The target was a conserved conjugative plasmid protein from Sulfolobaceae, or possibly one domain of it.

Target sequence: MESSIVSLAGKILLILKEEDGITVTQLINRVNSGKDKHSATTVSKYIEYLEKEGLIRTLEERYGVAKKKKILLTEKGRIAAEYLTKINEIVLQ

Starting binder sequence: SRLRKLGRGLRFIIKTFGLSGDIERELDQMIDVVLLFIDDDDDDDDILIKIFLAIADEVFKESGKVSEKARKDIERALKRVARS

Computed backbone of the complex, before any changes:
């Protein structure tokens, strides 16, 4: 459980630490499993932000005529998620 | 912003201890995580200082140089930075 001080971008990073390689749709559902709800557009903007920062990368996989984006932590993203976990634990204490 | 001030302050303070380049890189990474992922809009300075003190504790734990006096000196310096 992340503290309220952790931003949506941070929440996304922590979700990916637990569930690397999920689809964009799965990530949106995970973000919205709690009390605070965010639009798909808002979540997608933070995905783009995290990719620009080099913390995640996306892979497109073809499923017939449809494409699904999977979201993976980079090495930099994994390290950032570990530090964020430590910070979150300290704030919750 | 307060987070940026505290991050710069902590970098400056830790540099006076002459720690290795590897440890200074770890410090920078943890500060960047705070700047990217912590919202400081309505939080008290005390909470933000606690976060940066926890970063300092982790850095000193890695270096093997832990001192209660150093921790208190860092806390005092961070409080000054927060007020500035």
């Amino acid at each position: 459980m992340e503290s309220s001080i952790v931003s949506l971008a941070g929440k996304i990073l922590l979700i990916l630490k637990e569930e690397d390689g999920i689809t964009v749709t799965q990530l949106i559902n995970r973000v919205n499993s709690g009390k605070d709800k965010h639009s798909a557009t808002t979540v997608s903007k933070y995905i783009e932000y995290l990719e620009k920062e080099g913390l995640i990368r996306t892979l497109e996989e073809r499923y017939g005529v449809a494409k699904k984006k999977k979201i993976l932590l980079t090495e930099k993203g994994r390290i950032a998620a570990e530090y964020l976990t430590k910070i979150n634990e300290i704030v919750l204490q | 912003s307060r987070l940026r001030k505290l991050g710069r302050g902590l970098r400056f303070i830790i540099k006076t201890f002459g720690l290795s380049g590897d440890i200074e890189r770890e410090l920078d990474q943890m500060i960047d995580v705070v700047l990217l992922f912590i919202d400081d809009d309505d939080d008290d300075d005390d909470i933000l200082i606690k976060i940066f003190l926890a970063i300092a504790d982790e850095v000193f734990k890695e270096s093997g140089k832990v001192s209660e006096k150093a921790r208190k000196d860092i806390e005092r310096a961070l409080k000054r930075v927060a007020r500035s």

All structures and binding outcomes below were computed predictions, not measurements.

## Trial 1: V34A

The V34A variant showed reduced predicted binding relative to the starting binder, which served as the first baseline. Position 34, in helix 2, only grazed target I87 as either valine or alanine. Nearby, binder I51 lost its packing against target I87, while binder I55 gained it. The smaller side chain may have loosened this hydrophobic cluster. The baseline was kept.

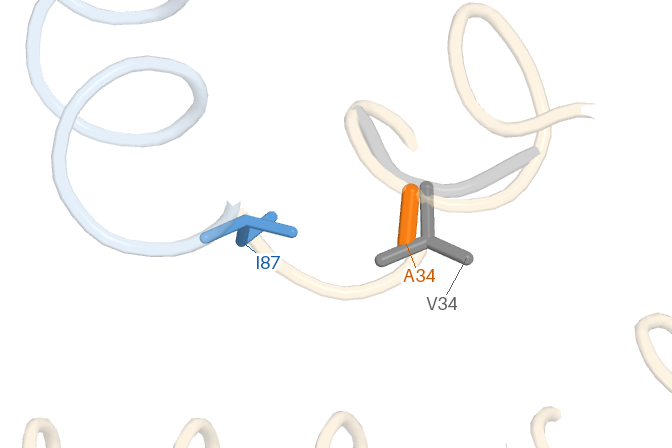
V34A beside target I87, with the old side chain in gray, the new one in orange and target residues in blue. Dashes in these pictures mark polar contacts in a single prediction; the text goes by what most predictions agree on, which may be fewer bonds.

## Trial 2: E26D+M30F+L36V

When E26D+M30F+L36V was introduced into helix 2, modelled binding went down. Position 26 remained marginal to target Y83, and F30 added target I87 to methionine's contact with Y83. V36, however, gave up leucine's packing against target Y49 and E53. Valine's short reach was a plausible cause, but the changes were not tested separately. None was kept.

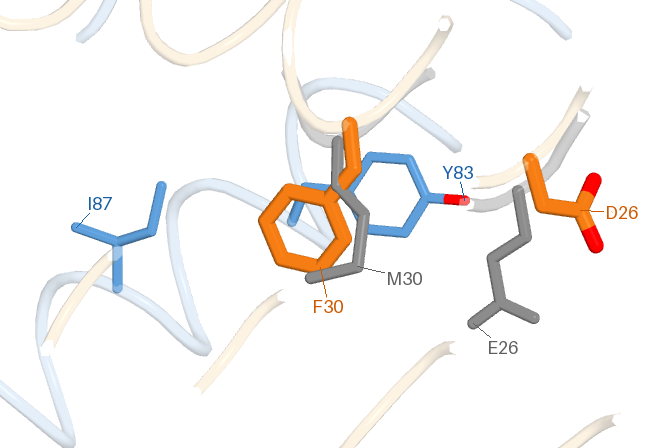
M30F and E26D with target Y83 and I87.

## Trial 3: L36M+D39N+D42M

The binder with L36M+D39N+D42M was predicted to be stronger than the baseline. The longer, flexible M36 retained target Y49 and E53 and also reached L55. In the following loop, N39 kept its backbone hydrogen bond with target I5, packed against that residue and added a hydrogen bond to the backbone of target S4. M42 lay against target I5, a contact that binder D43 lost. Uncharged side chains probably suited this nonpolar patch better than aspartates, although no single change could be credited. This variant became the baseline.

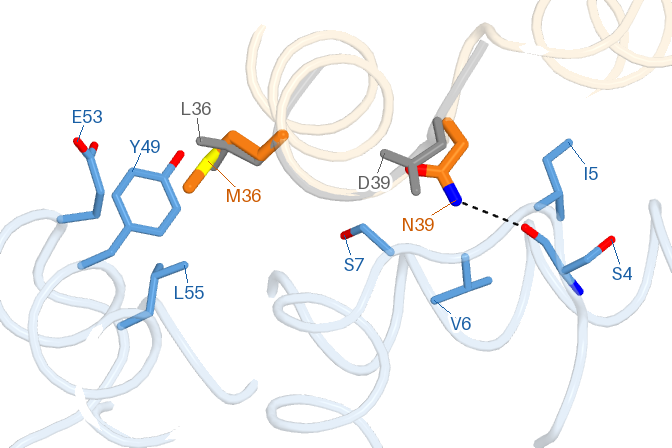
L36M and D39N with target S4, I5, V6, S7, Y49, E53 and L55.

## Trial 4: A54V

Compared with the baseline, the binder carrying A54V showed essentially no change in predicted affinity. Alanine in helix 3 rested against target I90, and valine also reached I87, while binder I51 gained target I5. The extra hydrophobic contact brought no evident benefit, and alanine stayed.

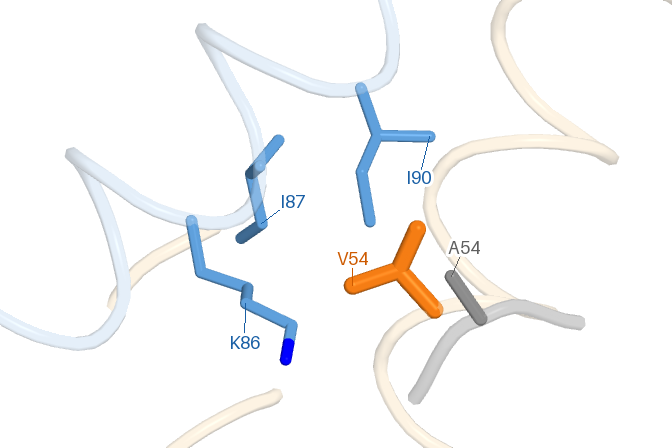
A54V with target K86, I87 and I90.

## Trial 5: Q29W

The Q29W variant showed reduced computed binding. Glutamine in helix 2 had only brushed target Y83, whereas tryptophan spread across target L55, K76, I79, A80 and Y83. The broader contact did not explain the decline, though the bulky ring may have disturbed how the helix sat. The change was dropped.

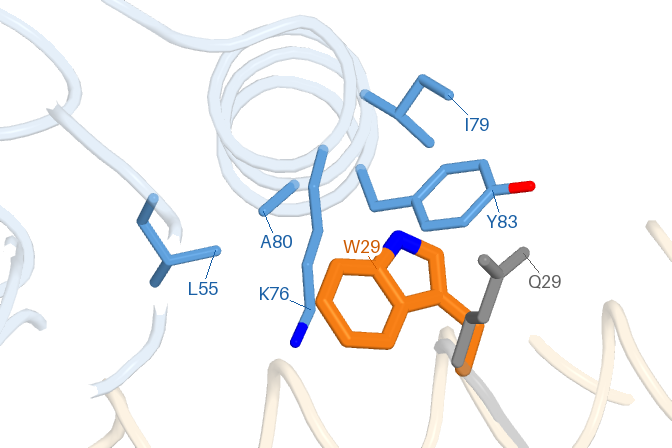
Q29W with target L55, K76, I79, A80 and Y83.

## Trial 6: K50I

With K50I in place, predicted binding fell sharply. Lysine in helix 3 had packed against target I90, but the variant could not be placed reliably on the target. A long, flexible side chain with a charged tip may have suited this site better than a branched hydrophobic one. Lysine was retained.

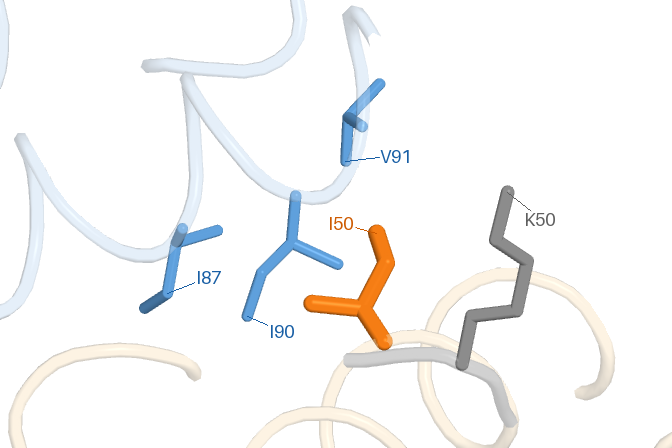
K50I with target I87, I90 and V91.

## Trial 7: E26N+M36L+K50R

The E26N+M36L+K50R binder was modelled as weaker than the baseline. N26 lost glutamate's hydrogen bond and packing with target Y83. L36 only skimmed target S7 and Y49, where methionine had engaged Y49, E53 and L55. R50 exchanged packing against target I90 for a hydrogen bond to its backbone. Any of these could have contributed, and the baseline stood.

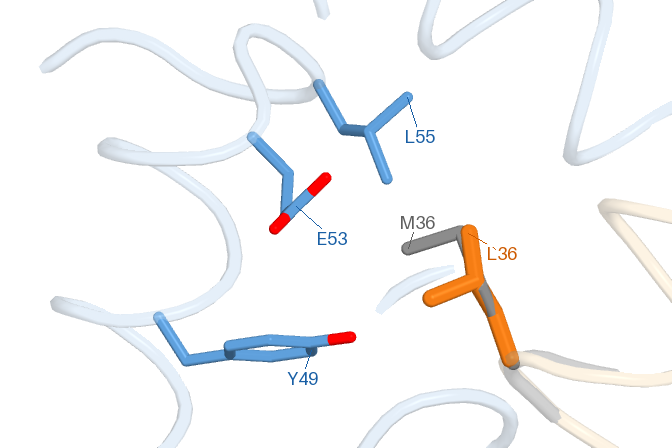
M36L with target Y49, E53 and L55.

## Trial 8: M36F

Relative to the baseline, the binder carrying M36F showed a loss of predicted affinity. Phenylalanine met the same target residues as methionine, Y49, E53 and L55, so the contacts offered no explanation. A rigid ring may have fitted them less closely than a flexible chain. Methionine was kept.

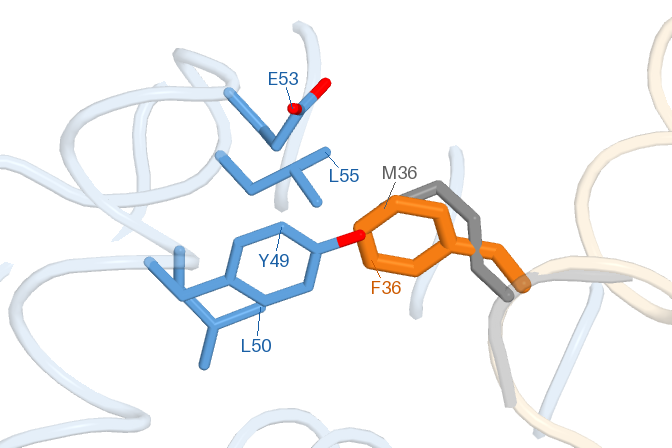
M36F with target Y49, L50, E53 and L55.

## Trial 9: I47V

The I47V variant showed about the same modelled binding. Isoleucine in helix 3 lay just within reach of target I5 and V91, while valine packed against V91. This peripheral site appeared to accept either branched side chain, and the baseline was unchanged.

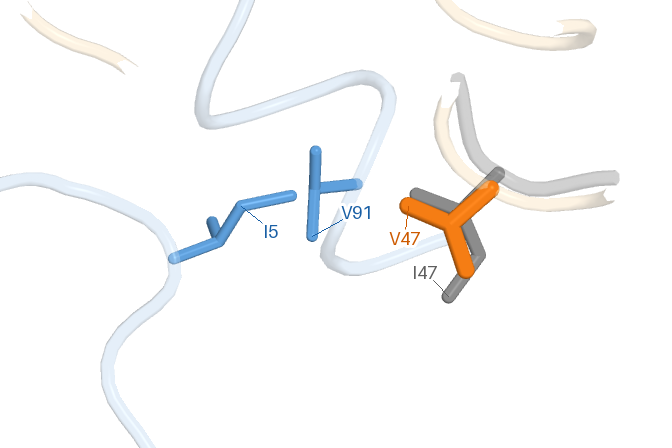
I47V with target I5 and V91.

## Trial 10: E26A

When E26A was made, predicted binding stayed roughly level. Alanine gave up glutamate's hydrogen bond and packing with target Y83, which therefore seemed dispensable. By inference, the decline in trial 7 owed more to position 36 or 50. The change was not adopted.

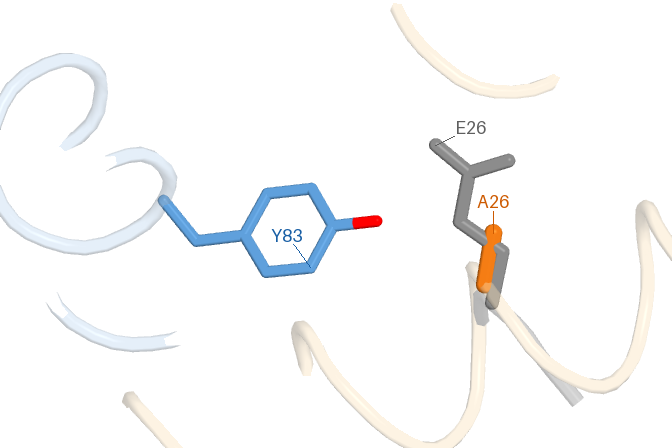
E26A beside target Y83.

## Trial 11: I51G

The binder with I51G was predicted to be far weaker than the baseline. Isoleucine in helix 3 had packed against target I87 and V91, and with glycine no dependable arrangement of the complex emerged. Removing the side chain probably left a hydrophobic gap and may have destabilized the helix. Isoleucine stayed.

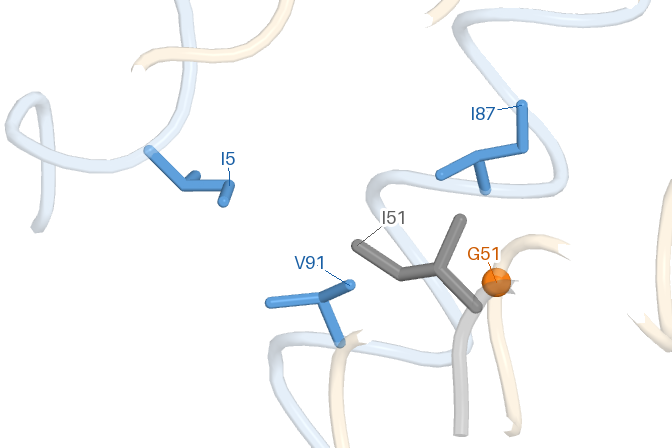
I51G with target I5, I87 and V91.

## Trial 12: F37D

Against the baseline, the binder carrying F37D showed a large loss of computed affinity. F37, in helix 2, had occupied a pocket lined by target A9, G10, L13, L50, L55 and L84, while its backbone hydrogen-bonded to target S7. The variant had no well-defined binding position. Aspartate was too small to fill the pocket, and burying its charge was probably costly. The change was discarded.

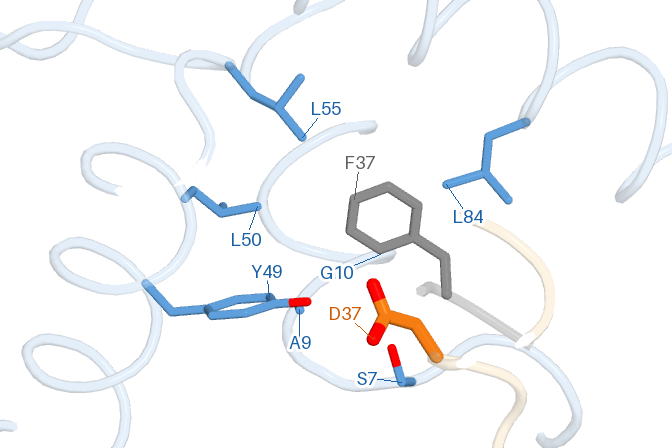
F37D laid onto the earlier design's pose, with target S7, A9, G10, Y49, L50, L55 and L84.

## Trial 13: A54G

The A54G variant showed improved predicted binding. Glycine kept only slight contact with target I90, against which alanine had packed. Elsewhere, binder N39 gained a hydrogen bond to the backbone of target I5, and binder I47 settled against I5. Losing the methyl group may have allowed a better overall fit, although valine's neutral result showed that size alone did not govern this site. This variant became the baseline.

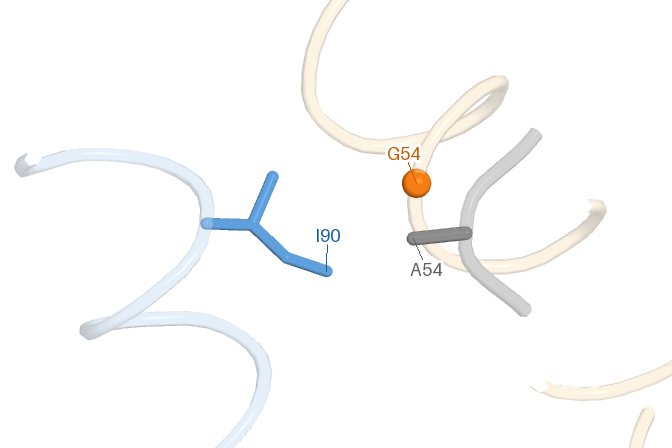
A54G beside target I90.

## Trial 14: E26F+M36N+I38E

When E26F+M36N+I38E was introduced, modelled binding dropped steeply. E26 had rested against target Y83, M36 against Y49, E53 and L55, and the loop residue I38 against I5, V6 and I87. The variant's placement was too uncertain to assign new contacts. Polar or charged groups at the two hydrophobic positions were likely causes, but none of the changes was isolated. All were dropped.

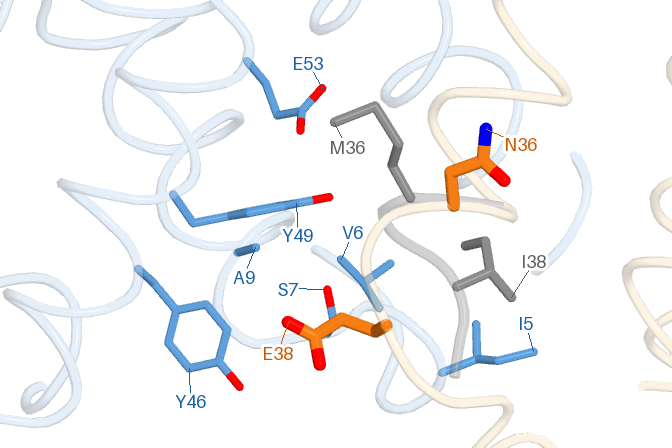
I38E and M36N laid onto the earlier design's pose, with target I5, V6, S7, A9, Y46, Y49 and E53.

## Trial 15: I38L

The binder with I38L was comparable to the baseline in predicted strength. Leucine preserved the packing against target I5, V6 and I87. Binder K50 gained target V91, while binder I47 lost I5 and V91. Aliphatic character seemed to matter more here than branching, and isoleucine was retained.

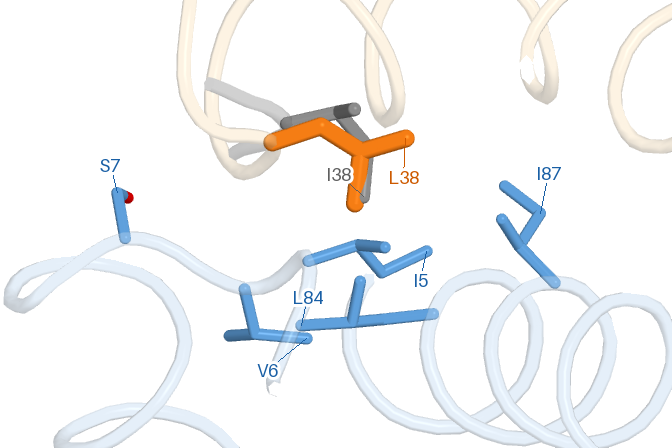
I38L with target I5, V6, S7, L84 and I87.

## Trial 16: Q29G

Compared with the baseline, the binder carrying Q29G showed a gain in predicted affinity. In this baseline, glutamine packed against and hydrogen-bonded to target Y83. Glycine gave up both interactions, but neighboring binder M30 gained target I87. Together with the tryptophan result, this suggested that less bulk at position 29 let helix 2 seat better. The change was kept.

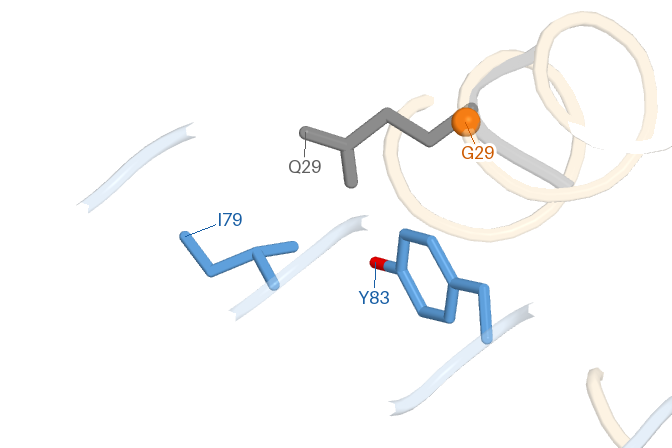
Q29G with target I79 and Y83.

## Final design and target preferences

The best design carried Q29G+L36M+D39N+D42M+A54G. It was predicted to bind far better than the starting binder, with a confidently modelled interface.

Final binder sequence: SRLRKLGRGLRFIIKTFGLSGDIERELDGMIDVVLMFINDDMDDDDILIKIFLGIADEVFKESGKVSEKARKDIERALKRVARS

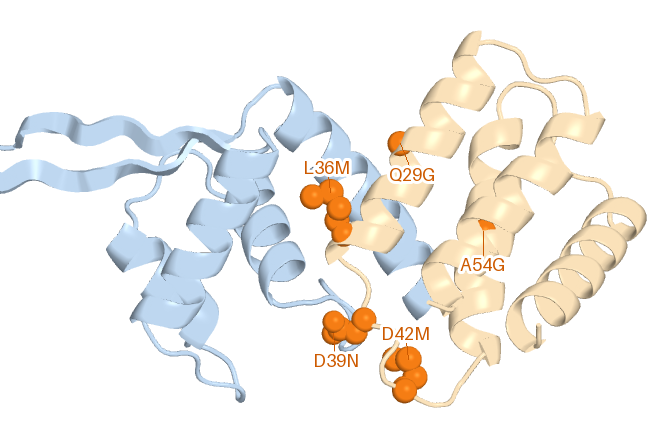
The final complex, with the target in pale blue, the binder in pale orange and side chains that differ from the start as orange spheres.

The predictions favored a largely hydrophobic interface anchored by binder F37 in the pocket around target L13, L50, L55 and L84. Around it, they favored flexible methionine at binder position 36 against target Y49, E53 and L55, isoleucine or leucine at 38 against target I5, V6 and I87, and isoleucine at 51 against target V91. Binder M30, V33 and V34 covered the target helix bearing Y83 and I87.

Along the edges, the favored design placed uncharged N39 and M42 beside target I5, with N39 hydrogen-bonding to its backbone. Binder K50 lay against target I90 and bonded to the backbone of V91 and Q93, while binder E58 kept a salt bridge, never tested, with target K86. Glycine was preferred at binder positions 29 and 54, whereas 26 tolerated alanine and 47 tolerated valine.

The predictions argued against aspartate at binder position 37, smaller side chains at 34 and 51, isoleucine at 50, and aromatic bulk at 29 or 36. Polar replacements at 36 and 38 were also suspect, though tested only in combination. Additional contact did not by itself improve predicted binding.